# Side-chain swaps in a minibinder against a Mutator transposase

The target was a Mutator transposase from Pasteurellaceae, possibly a single domain of it.

Target sequence: MDTTHFKQRFAVLILMDSLSLKPIYFRFISAEKNQYYFDAISALIEKGINIQSITCDGRRGLLNAYPNIPTQMCHFHQIGRGIFYLTKSPKSEAGKELLSLYYSLKFQTQETLTLALSVWLNKHKGYFNEHSATNPKRFKHKRLRSAYWGLKRSINYLFTYQAYPELNIAHTTNLVESFFRQMKVKLVPHQGLTDEHKMMFIKDFVCQKS

Starting minibinder: KKVRAYVGKNGEPVVESVDGDDDVSDEQLALIKKIIREDYENGDPEEITDEDDYFEYTSEDLEDLIDFFSEYFEEEQ

Predicted starting complex, target first:
């Protein structure tokens, strides 16, 4: 499940079924909030749909909202966070090695990544905990720290697809992102439409794909 | 040329241009705001960004982020 925005004026929230490869819920929203995802899941449950697993973009309140439903953090969004904090070409050895761990998620297990993070932290402890010379109460390498904690906090949700192989859990939201890309491509010739007409076009597109 | 990003007083993302006149695209802005919002929601209270301790991004950093998302989708065929 994921959300995409149009001109900062409205957004479309879509839930897709990973087995049928079809949208099963959509909603026009003004801003992305966890409550909209909770409302969507509640609506599906009320229709009698059995939700076997959730794959999402790692909003903390969302990852832990349904402890009885196997929940997967999207690897694509996790790697994107790594790049946002570290850049694509970090200059420090600590940054290079941590970014490499982000790129390695596909080849890891929860156990191997937990160990690798522990090894990384012990190796780079002095650099990681270095304080700013101009503000000694603050850490010098904030991006590095955010990247470490971002990976560490997600680790219990990054390998759900391995823990429940019978559920065929998607480890990315790529299905939803591909759907958004197709929708936006179809909208390109219609950039002069009003927001109301764009919403009508989007509704028709989603209904045709259902 | 450079963009500052941090968590505002009410927990909202703040993105400011610094001497740079480069516009941030809607896609770049949405991505930066998403990550800053997560820094506030999930971060260590002592390490959350603020106006005096912000993230700073160049135009190159922002283009790298855009290239990542474009490249990643094309590899999933």
């Amino acid at each position: 499940m994921d959300t995409t925005h149009f001109k900062q004026r409205f957004a479309v929230l879509i839930l897709m079924d990973s087995l049928s490869l079809k949208p099963i819920y959509f909603r026009f929203i003004s801003a992305e909030k966890n409550q909209y995802y909770f409302d969507a899941i509640s609506a599906l449950i009320e229709k009698g749909i059995n939700i076997q697993s959730i794959t999402c973009d790692g909003r903390r309140g969302l990852l832990n909202a349904y402890p009885n439903i196997p929940t997967q953090m999207c690897h694509f969004h996790q790697i994107g966070r790594g790049i946002f904090y570290l850049t694509k070409s970090p200059k420090s050895e600590a940054g290079k090695e941590l970014l490499s761990l982000y790129y390695s998620l596909k080849f890891q297990t929860q156990e191997t990544l937990t160990l690798a993070l522990s090894v990384w932290l012990n190796k780079h402890k002095g650099y990681f905990n270095e304080h700013s010379a101009t503000n000694p109460k603050r850490f010098k390498h904030k991006r590095l720290r955010s990247a470490y904690w971002g990976l560490k906090r997600s680790i219990n949700y990054l390998f759900t697809y391995q823990a429940y192989p019978e559920l065929n859990i998607a480890h990315t939201t790529n299905l939803v992102e591909s759907f958004f890309r197709q929708m936006k491509v179809k909208l390109v010739p219609h950039q002069g439409l009003t927001d109301e007409h764009k919403m009508m076009f989007i509704k028709d597109f989603v209904c045709q794909k259902s | 040329k450079k963009v500052r990003a941090y968590v505002g007083k009410n927990g909202e993302p703040v993105v400011e241009s610094v001497d740079g006149d480069d516009d941030v695209s809607d896609e770049q802005l949405a991505l930066i705001k998403k990550i800053i919002r997560e820094d506030y929601e999930n971060g260590d209270p002592e390490e959350i960004t603020d106006e005096d301790d912000y993230f700073e991004y160049t135009s190159e950093d922002l283009e790298d982020l855009i290239d990542f998302f474009s490249e990643y989708f094309e590899e999933e065929q």

Nothing was measured in a lab: every structure and outcome here was a computer prediction.

## Trial 1: lysine in place of Asn42, methionine in place of Leu65

The binder's Asn42, on helix 1, hydrogen-bonded to target Arg60 and Arg153. Its Leu65, on helix 2, lay against target Ile83 and Phe84. Predicted affinity hardly moved, so the starting design remained the parent, the best so far. The variant could not be placed reliably, leaving its contacts unknown.

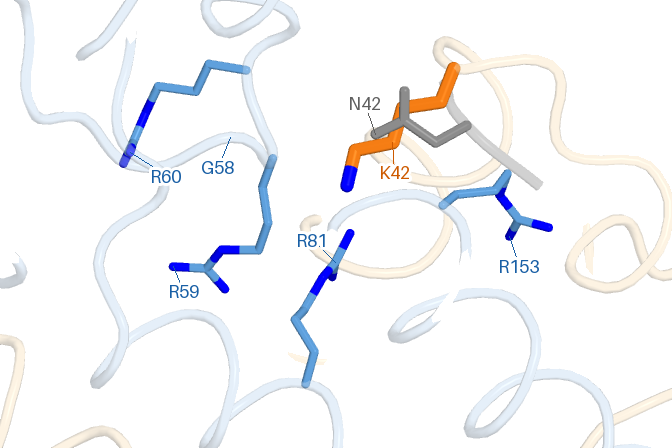
Lysine in place of Asn42 near target Arg60 and Arg153, with old side chains gray, new ones orange and target residues blue. These views use one predicted model apiece and draw its polar contacts as dashes; some don't hold up in repeat predictions, and the text doesn't count them.

## Trial 2: glutamine in place of Asn42, isoleucine in place of Phe68

Asn42 touched target Arg60, while Phe68, on helix 2, covered target Phe76, Ile79, Gly80 and Ile83. The pair was predicted to diminish binding and was dropped. The pose was uncertain, but isoleucine may have been too small for that hydrophobic patch.

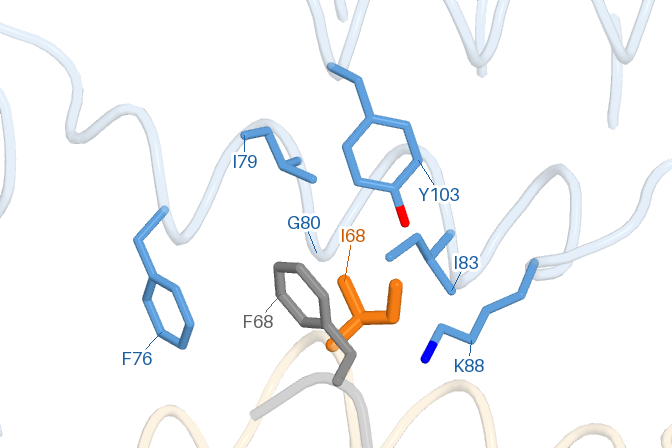
Isoleucine in place of Phe68, overlaid on the parent's pose, near target Phe76 and Ile83.

## Trial 3: glutamines in place of Glu38 and Asp61

Glu38 (helix 1) and Asp61 (helix 2) formed salt bridges with target Arg81 and Arg143, respectively. Predicted binding held level, and the parent stayed. Gln38 hydrogen-bonded to target Arg81 and the Asp57 backbone, and Gln61 met target Thr87, perhaps offsetting the lost charges.

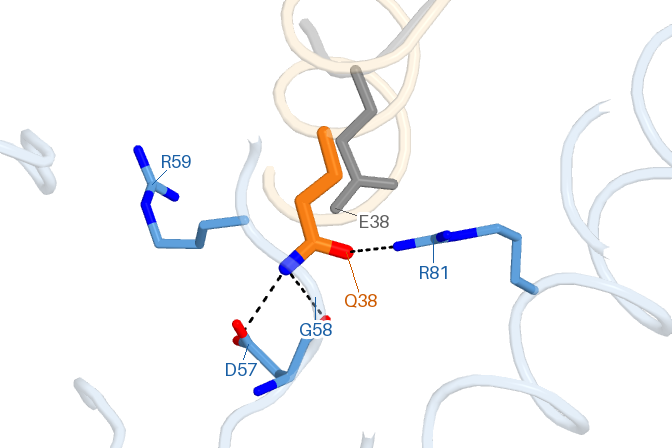
Glutamine in place of Glu38 beside target Asp57 and Arg81.

## Trial 4: histidine in place of Arg37, serine in place of Glu38

Arg37 sat near the like-charged target Arg59, and Glu38 paired with target Arg81. By the model, the variant was about as likely to bind, and it was not kept. His37 rested on target Arg59 and Ser38 hydrogen-bonded to target Arg81, so reduced repulsion may have balanced the missing salt bridge.

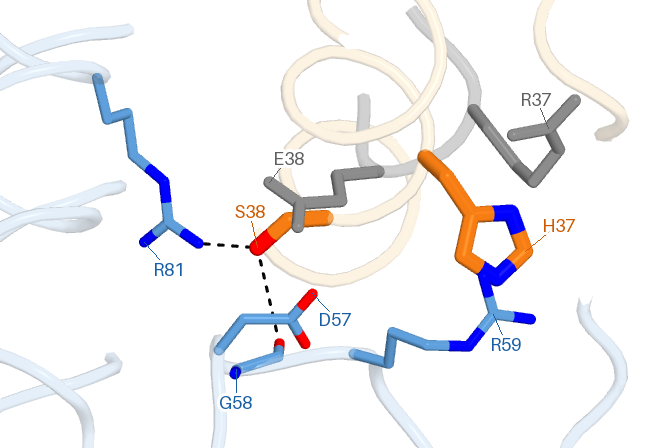
Histidine in place of Arg37 and serine in place of Glu38, near target Arg59 and Arg81.

## Trial 5: valine in place of Ile32, tyrosine in place of Phe68

Ile32, on helix 1, touched target Phe84, and Phe68 covered the patch around target Phe76. Predicted affinity increased, making this the parent. Both kept those contacts, and Tyr68 added a hydrogen bond to the target's Phe76 backbone. That bond plausibly helped, though neither swap was tested alone.

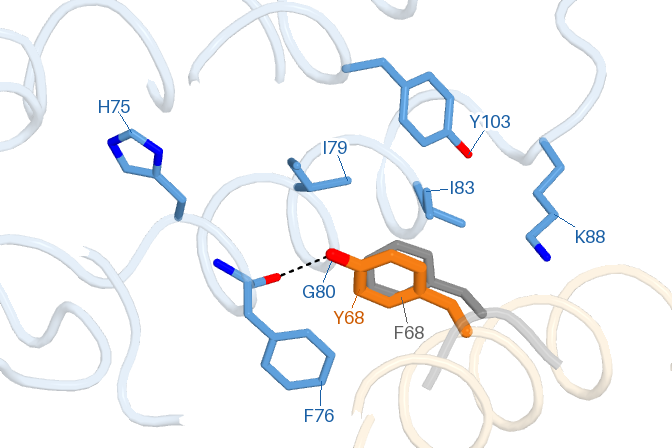
Tyrosine in place of Phe68 among target Phe76, Ile79, Gly80 and Ile83.

## Trial 6: tyrosine in place of Ala5, lysine in place of Ser70, serine in place of Glu74

Ala5, on strand 1, had no lasting target contact. Ser70 (helix 2) and Glu74 (the following loop) grazed target Arg181. The model rated this variant less likely to bind, and it was discarded. No dependable pose emerged, but adding positive charge near an arginine may have hurt.

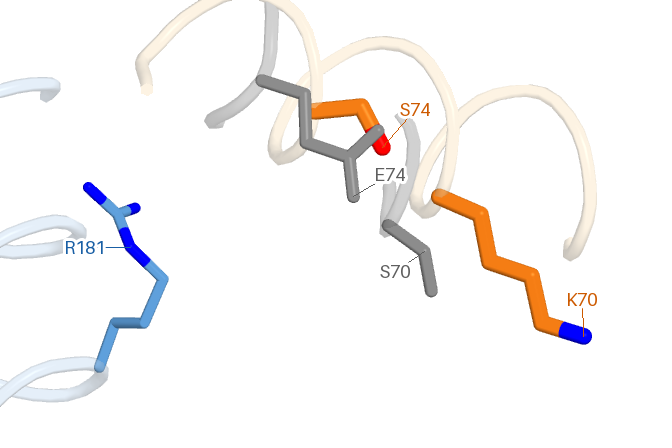
Lysine in place of Ser70 and serine in place of Glu74, near target Arg181.

## Trial 7: tyrosine in place of Ile36, glutamine in place of Asp53

Ile36, on helix 1, leaned on target Phe84. The loop residue Asp53 touched target Arg138 and formed a salt bridge with target Lys142. Predicted affinity decreased, so the parent stood. With the pose unresolved, crowding and the lost charge were both possible causes.

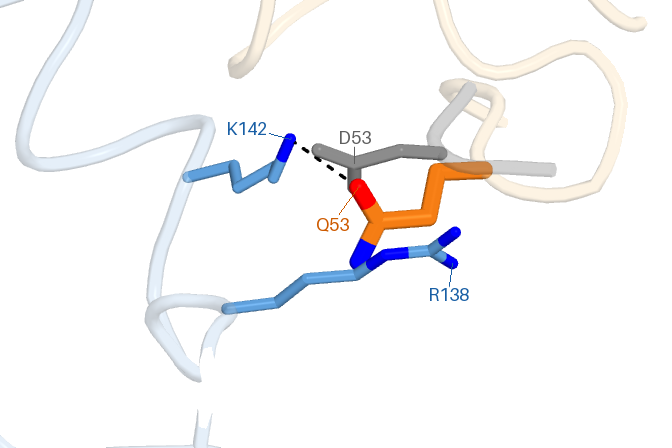
Glutamine in place of Asp53 near target Arg138 and Lys142.

## Trial 8: isoleucine in place of Asp44, leucine in place of Pro45

In the loop after helix 1, Asp44 brushed target Trp149 and Arg153, and Pro45 made no consistent contact. These swaps were predicted to boost binding greatly and were carried forward. Ile44 settled against target Ser146, Trp149, Gly150 and Arg153, while Leu45 reached target Tyr85. Together they probably gave the loop a hydrophobic anchor.

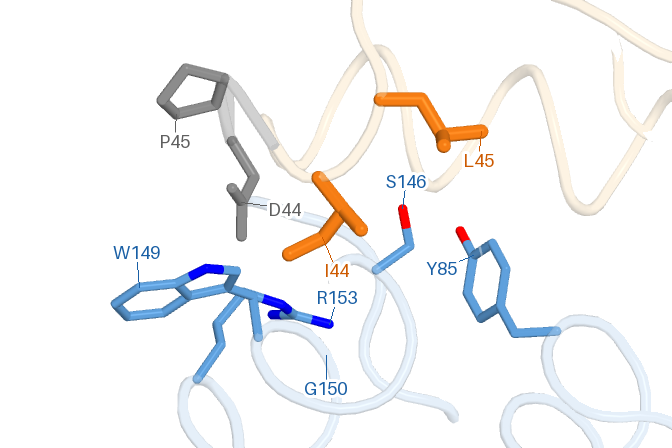
Isoleucine in place of Asp44 and leucine in place of Pro45, near target Tyr85 and Trp149.

## Trial 9: tyrosine in place of Ala5, lysine in place of Ala30, glutamate in place of Asp64

Neither alanine steadily engaged the target, while Asp64, on helix 2, touched target Lys88. Predicted affinity fell sharply, and the swaps were dropped. Glu64 kept its partner and Lys30 found none. Tyr5 reached target Phe84, which the binder's Ile36 lost, and Ile44 left target Trp149. The added ring may have disturbed the existing fit.

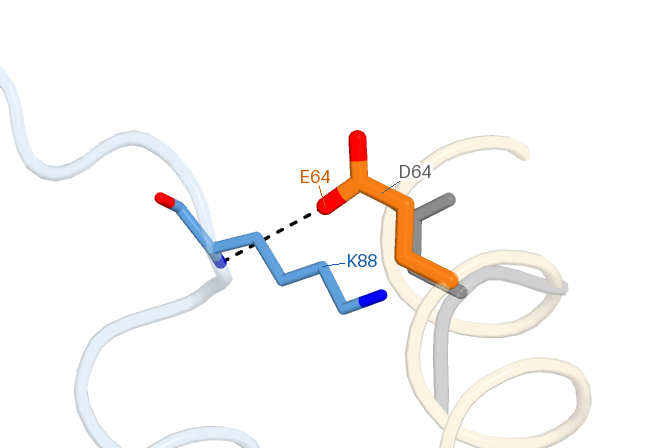
Glutamate in place of Asp64 beside target Lys88.

## Trial 10: glutamine in place of Glu38, tyrosine in place of Ile44, isoleucine in place of Leu65

Glu38 paired with target Arg59 and Arg81, Ile44 covered the surface around target Trp149, and Leu65 met target Ile83 and Phe84. The variant was far less likely to bind, by the model, and was set aside. Ile65 kept its contacts, Gln38 made only glancing ones, and Tyr44 retained just target Arg153. Since Gln38 had appeared harmless earlier, a poorly fitting Tyr44 was the likelier cause.

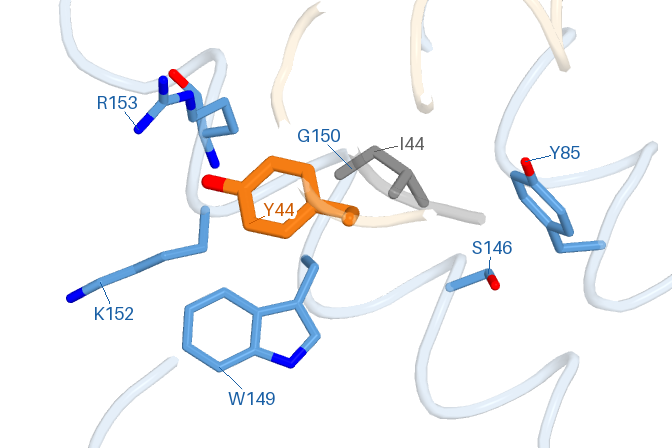
Tyrosine in place of Ile44 near target Trp149 and Arg153.

## Trial 11: phenylalanine in place of Ile35, alanine in place of Leu45

Ile35, on helix 1, touched target Arg81 and Phe84, and Leu45 rested on target Tyr85. A large decrease in predicted affinity left the parent in place. Phe35 added target Gly80, but Ala45 lost target Tyr85, and the binder's Phe55 left target Phe84. Lost loop packing or crowding by the new ring could have been responsible.

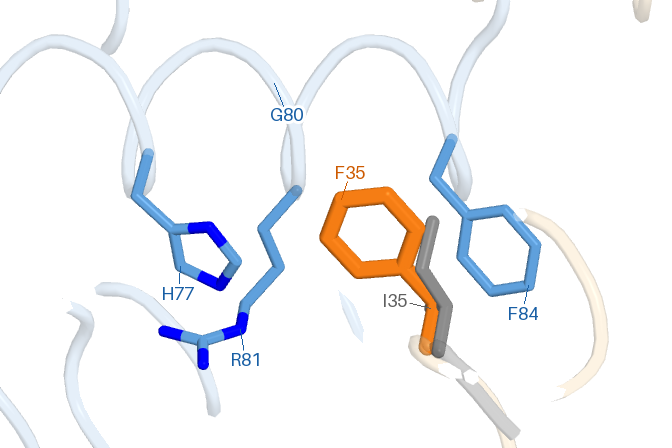
Phenylalanine in place of Ile35 near target Gly80, Arg81 and Phe84.

## Trial 12: tryptophan in place of Leu45, arginine in place of Glu56

Leu45 contacted target Tyr85, while Glu56, on strand 3, made a backbone hydrogen bond to target Arg143. The pair was predicted to diminish binding severely and was abandoned. The model found no trustworthy pose. Tryptophan may have been too bulky, or arginine repelled by this basic surface.

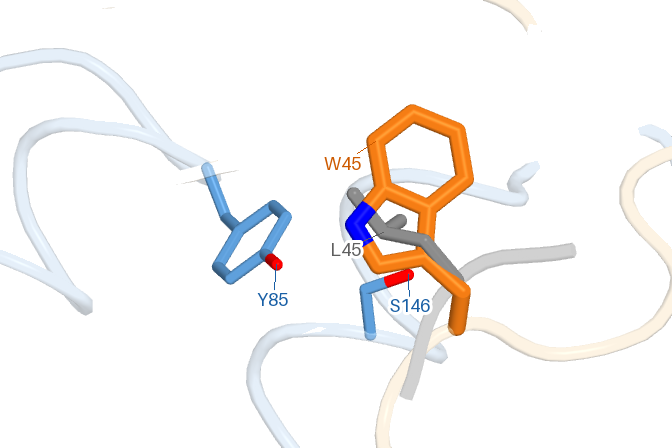
Tryptophan in place of Leu45 near target Tyr85 and Ser146.

## Trial 13: serine in place of Ile48, isoleucine in place of Tyr57, asparagine in place of Tyr72

The loop residue Ile48 had no regular partner. Tyr57 (strand 3) touched target Phe84 and Arg143, and Tyr72 (helix 2) spanned target Phe76, Thr172 to Asn174, and Glu177. Predicted affinity was essentially unchanged, as was the parent. Ser48 stayed clear, Ile57 kept only target Phe84, and Asn72 only target Phe76, suggesting that the tyrosines' other contacts were dispensable.

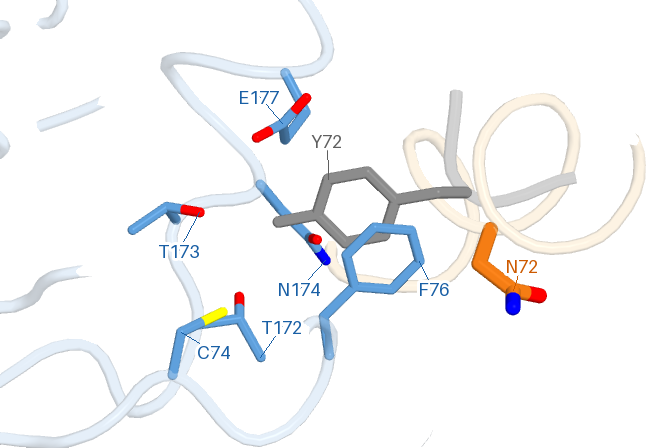
Asparagine in place of Tyr72 near target Phe76, Asn174 and Glu177.

## Trial 14: leucine in place of Asp39, methionine in place of Tyr57, isoleucine in place of Phe73

Asp39, on helix 1, formed a salt bridge with target Arg81 and a hydrogen bond with target Tyr85. Tyr57 lay on target Phe84 and Arg143, and the loop residue Phe73 on target Glu177, Ser178 and Arg181. Predicted affinity dropped steeply, and nothing was kept. The binder shifted, Leu39 met target Phe84 instead, and Met57 and Ile73 scarcely reached the target. Losing the acid's polar bonds was one plausible cause.

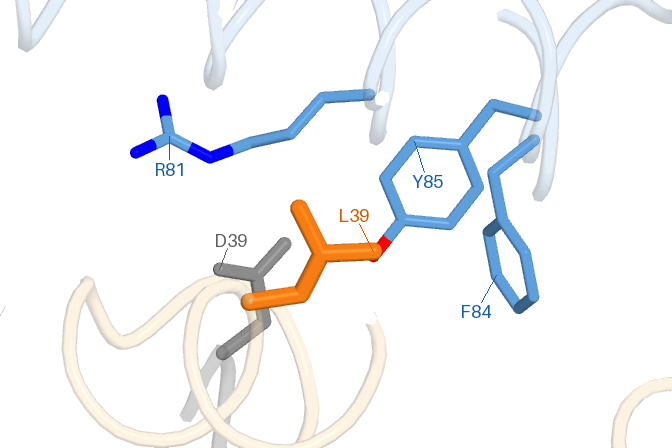
Leucine in place of Asp39 near target Arg81, Phe84 and Tyr85.

## Trial 15: glutamate in place of Asp50, glutamine in place of Glu56, methionine in place of Phe73

The loop residue Asp50 bonded to target Asn135 and Arg138, Glu56 to target Arg143, and Phe73 lay near target Arg181. The model saw little difference in binding, so the parent remained. Glu50 loosened its contacts, but Gln56 kept the backbone bond and Met73 matched the ring's packing, which probably preserved the fit.

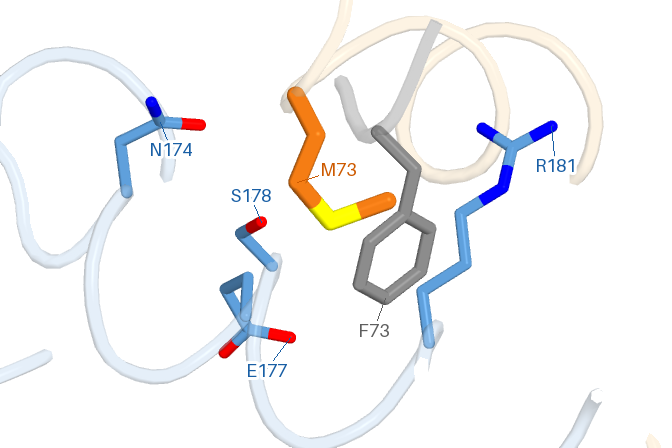
Methionine in place of Phe73 beside target Glu177, Ser178 and Arg181.

## Trial 16: glutamate in place of Asp39, phenylalanine in place of Tyr54, aspartate in place of Glu71

Asp39 held target Arg81 and Tyr85, while Tyr54 (loop) and Glu71 (helix 2) lacked stable contacts. This variant was more likely to bind, by the model, and became the parent. Glu39 kept both bonds, Phe54 stayed clear, Asp71 skimmed target Arg181, and Ile44 gained target Tyr85. The longer acid may have let the neighboring loop seat better.

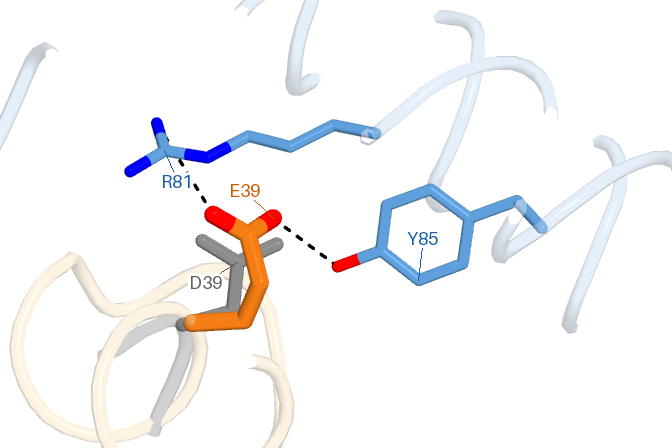
Glutamate in place of Asp39 beside target Arg81 and Tyr85.

## Trial 17: lysine in place of Gly8, glutamate in place of Asp22

Neither Gly8 (strand 1) nor Asp22 (loop) consistently touched the target. The swaps were predicted to diminish binding greatly and were dropped. The new residues also stayed clear, yet Ile44 lost target Trp149 and Arg153, and Glu38 its salt bridge to target Arg81. Direct contacts did not explain this, but replacing glycine may have strained the fold.

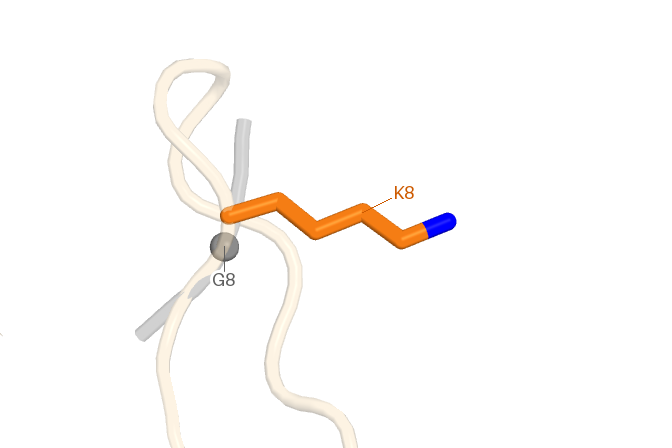
Lysine in place of Gly8, with no target residue close enough to draw.

## Trial 18: aspartate in place of Glu39, tyrosine in place of Phe69, serine in place of Glu74

Glu39 engaged target Arg81 and Tyr85, Phe69 (helix 2) touched target Phe76 and Gly80, and Glu74 had no steady partner. Predicted affinity decreased, and the parent was retained. Tyr69 kept its contacts and Ser74 made none. Asp39 kept its bonds but packed less, and Ile44 lost target Tyr85. That hinted again at a preference for glutamate, although Ser74 had also accompanied an earlier decrease.

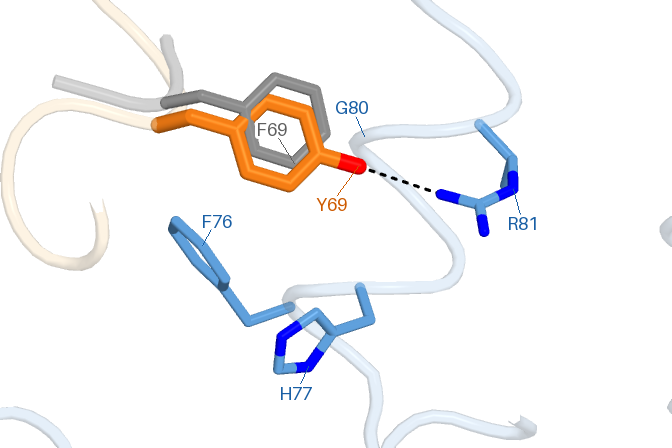
Tyrosine in place of Phe69 near target Phe76 and Gly80.

## The resulting design

The best design came from trial 16 and carried Val32, Glu39, Ile44, Leu45, Phe54, Tyr68 and Asp71. Its interface was modelled confidently, and its predicted affinity was far above that of the start.

Final sequence: KKVRAYVGKNGEPVVESVDGDDDVSDEQLALVKKIIREEYENGILEEITDEDDFFEYTSEDLEDLIDYFSDYFEEEQ

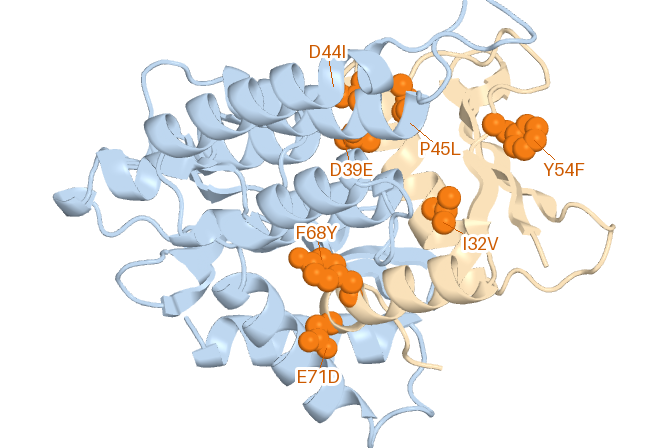
The final complex, with the target pale blue, the binder pale orange and changed side chains as orange spheres.

## What the target wants

The predictions favored hydrophobic cover of target Phe76, Ile83, Phe84 and Tyr85, supplied by the binder's Ile35, Ile36, Phe55, Leu65, Tyr68 and Phe69. At position 68, tyrosine also offered a hydrogen bond to the target backbone. The large predicted gain came from medium-sized aliphatic side chains at 44 and 45, facing target Trp149 and Tyr85.

Around this core, the model favored an acid at 39, probably glutamate, for target Arg81 and Tyr85. Asp53 complemented target Arg138 and Lys142. Binder positions 38, 50, 61 and 72 appeared more forgiving.

Variants with aromatic rings at 5, 35, 36, 44 or 45, alanine at 45, leucine at 39, isoleucine at 68, or new positive charges at 8, 30, 56 or 70 were all predicted to bind less well. Each came with other swaps, so the predictions argued for avoiding those combinations without singling out any one residue.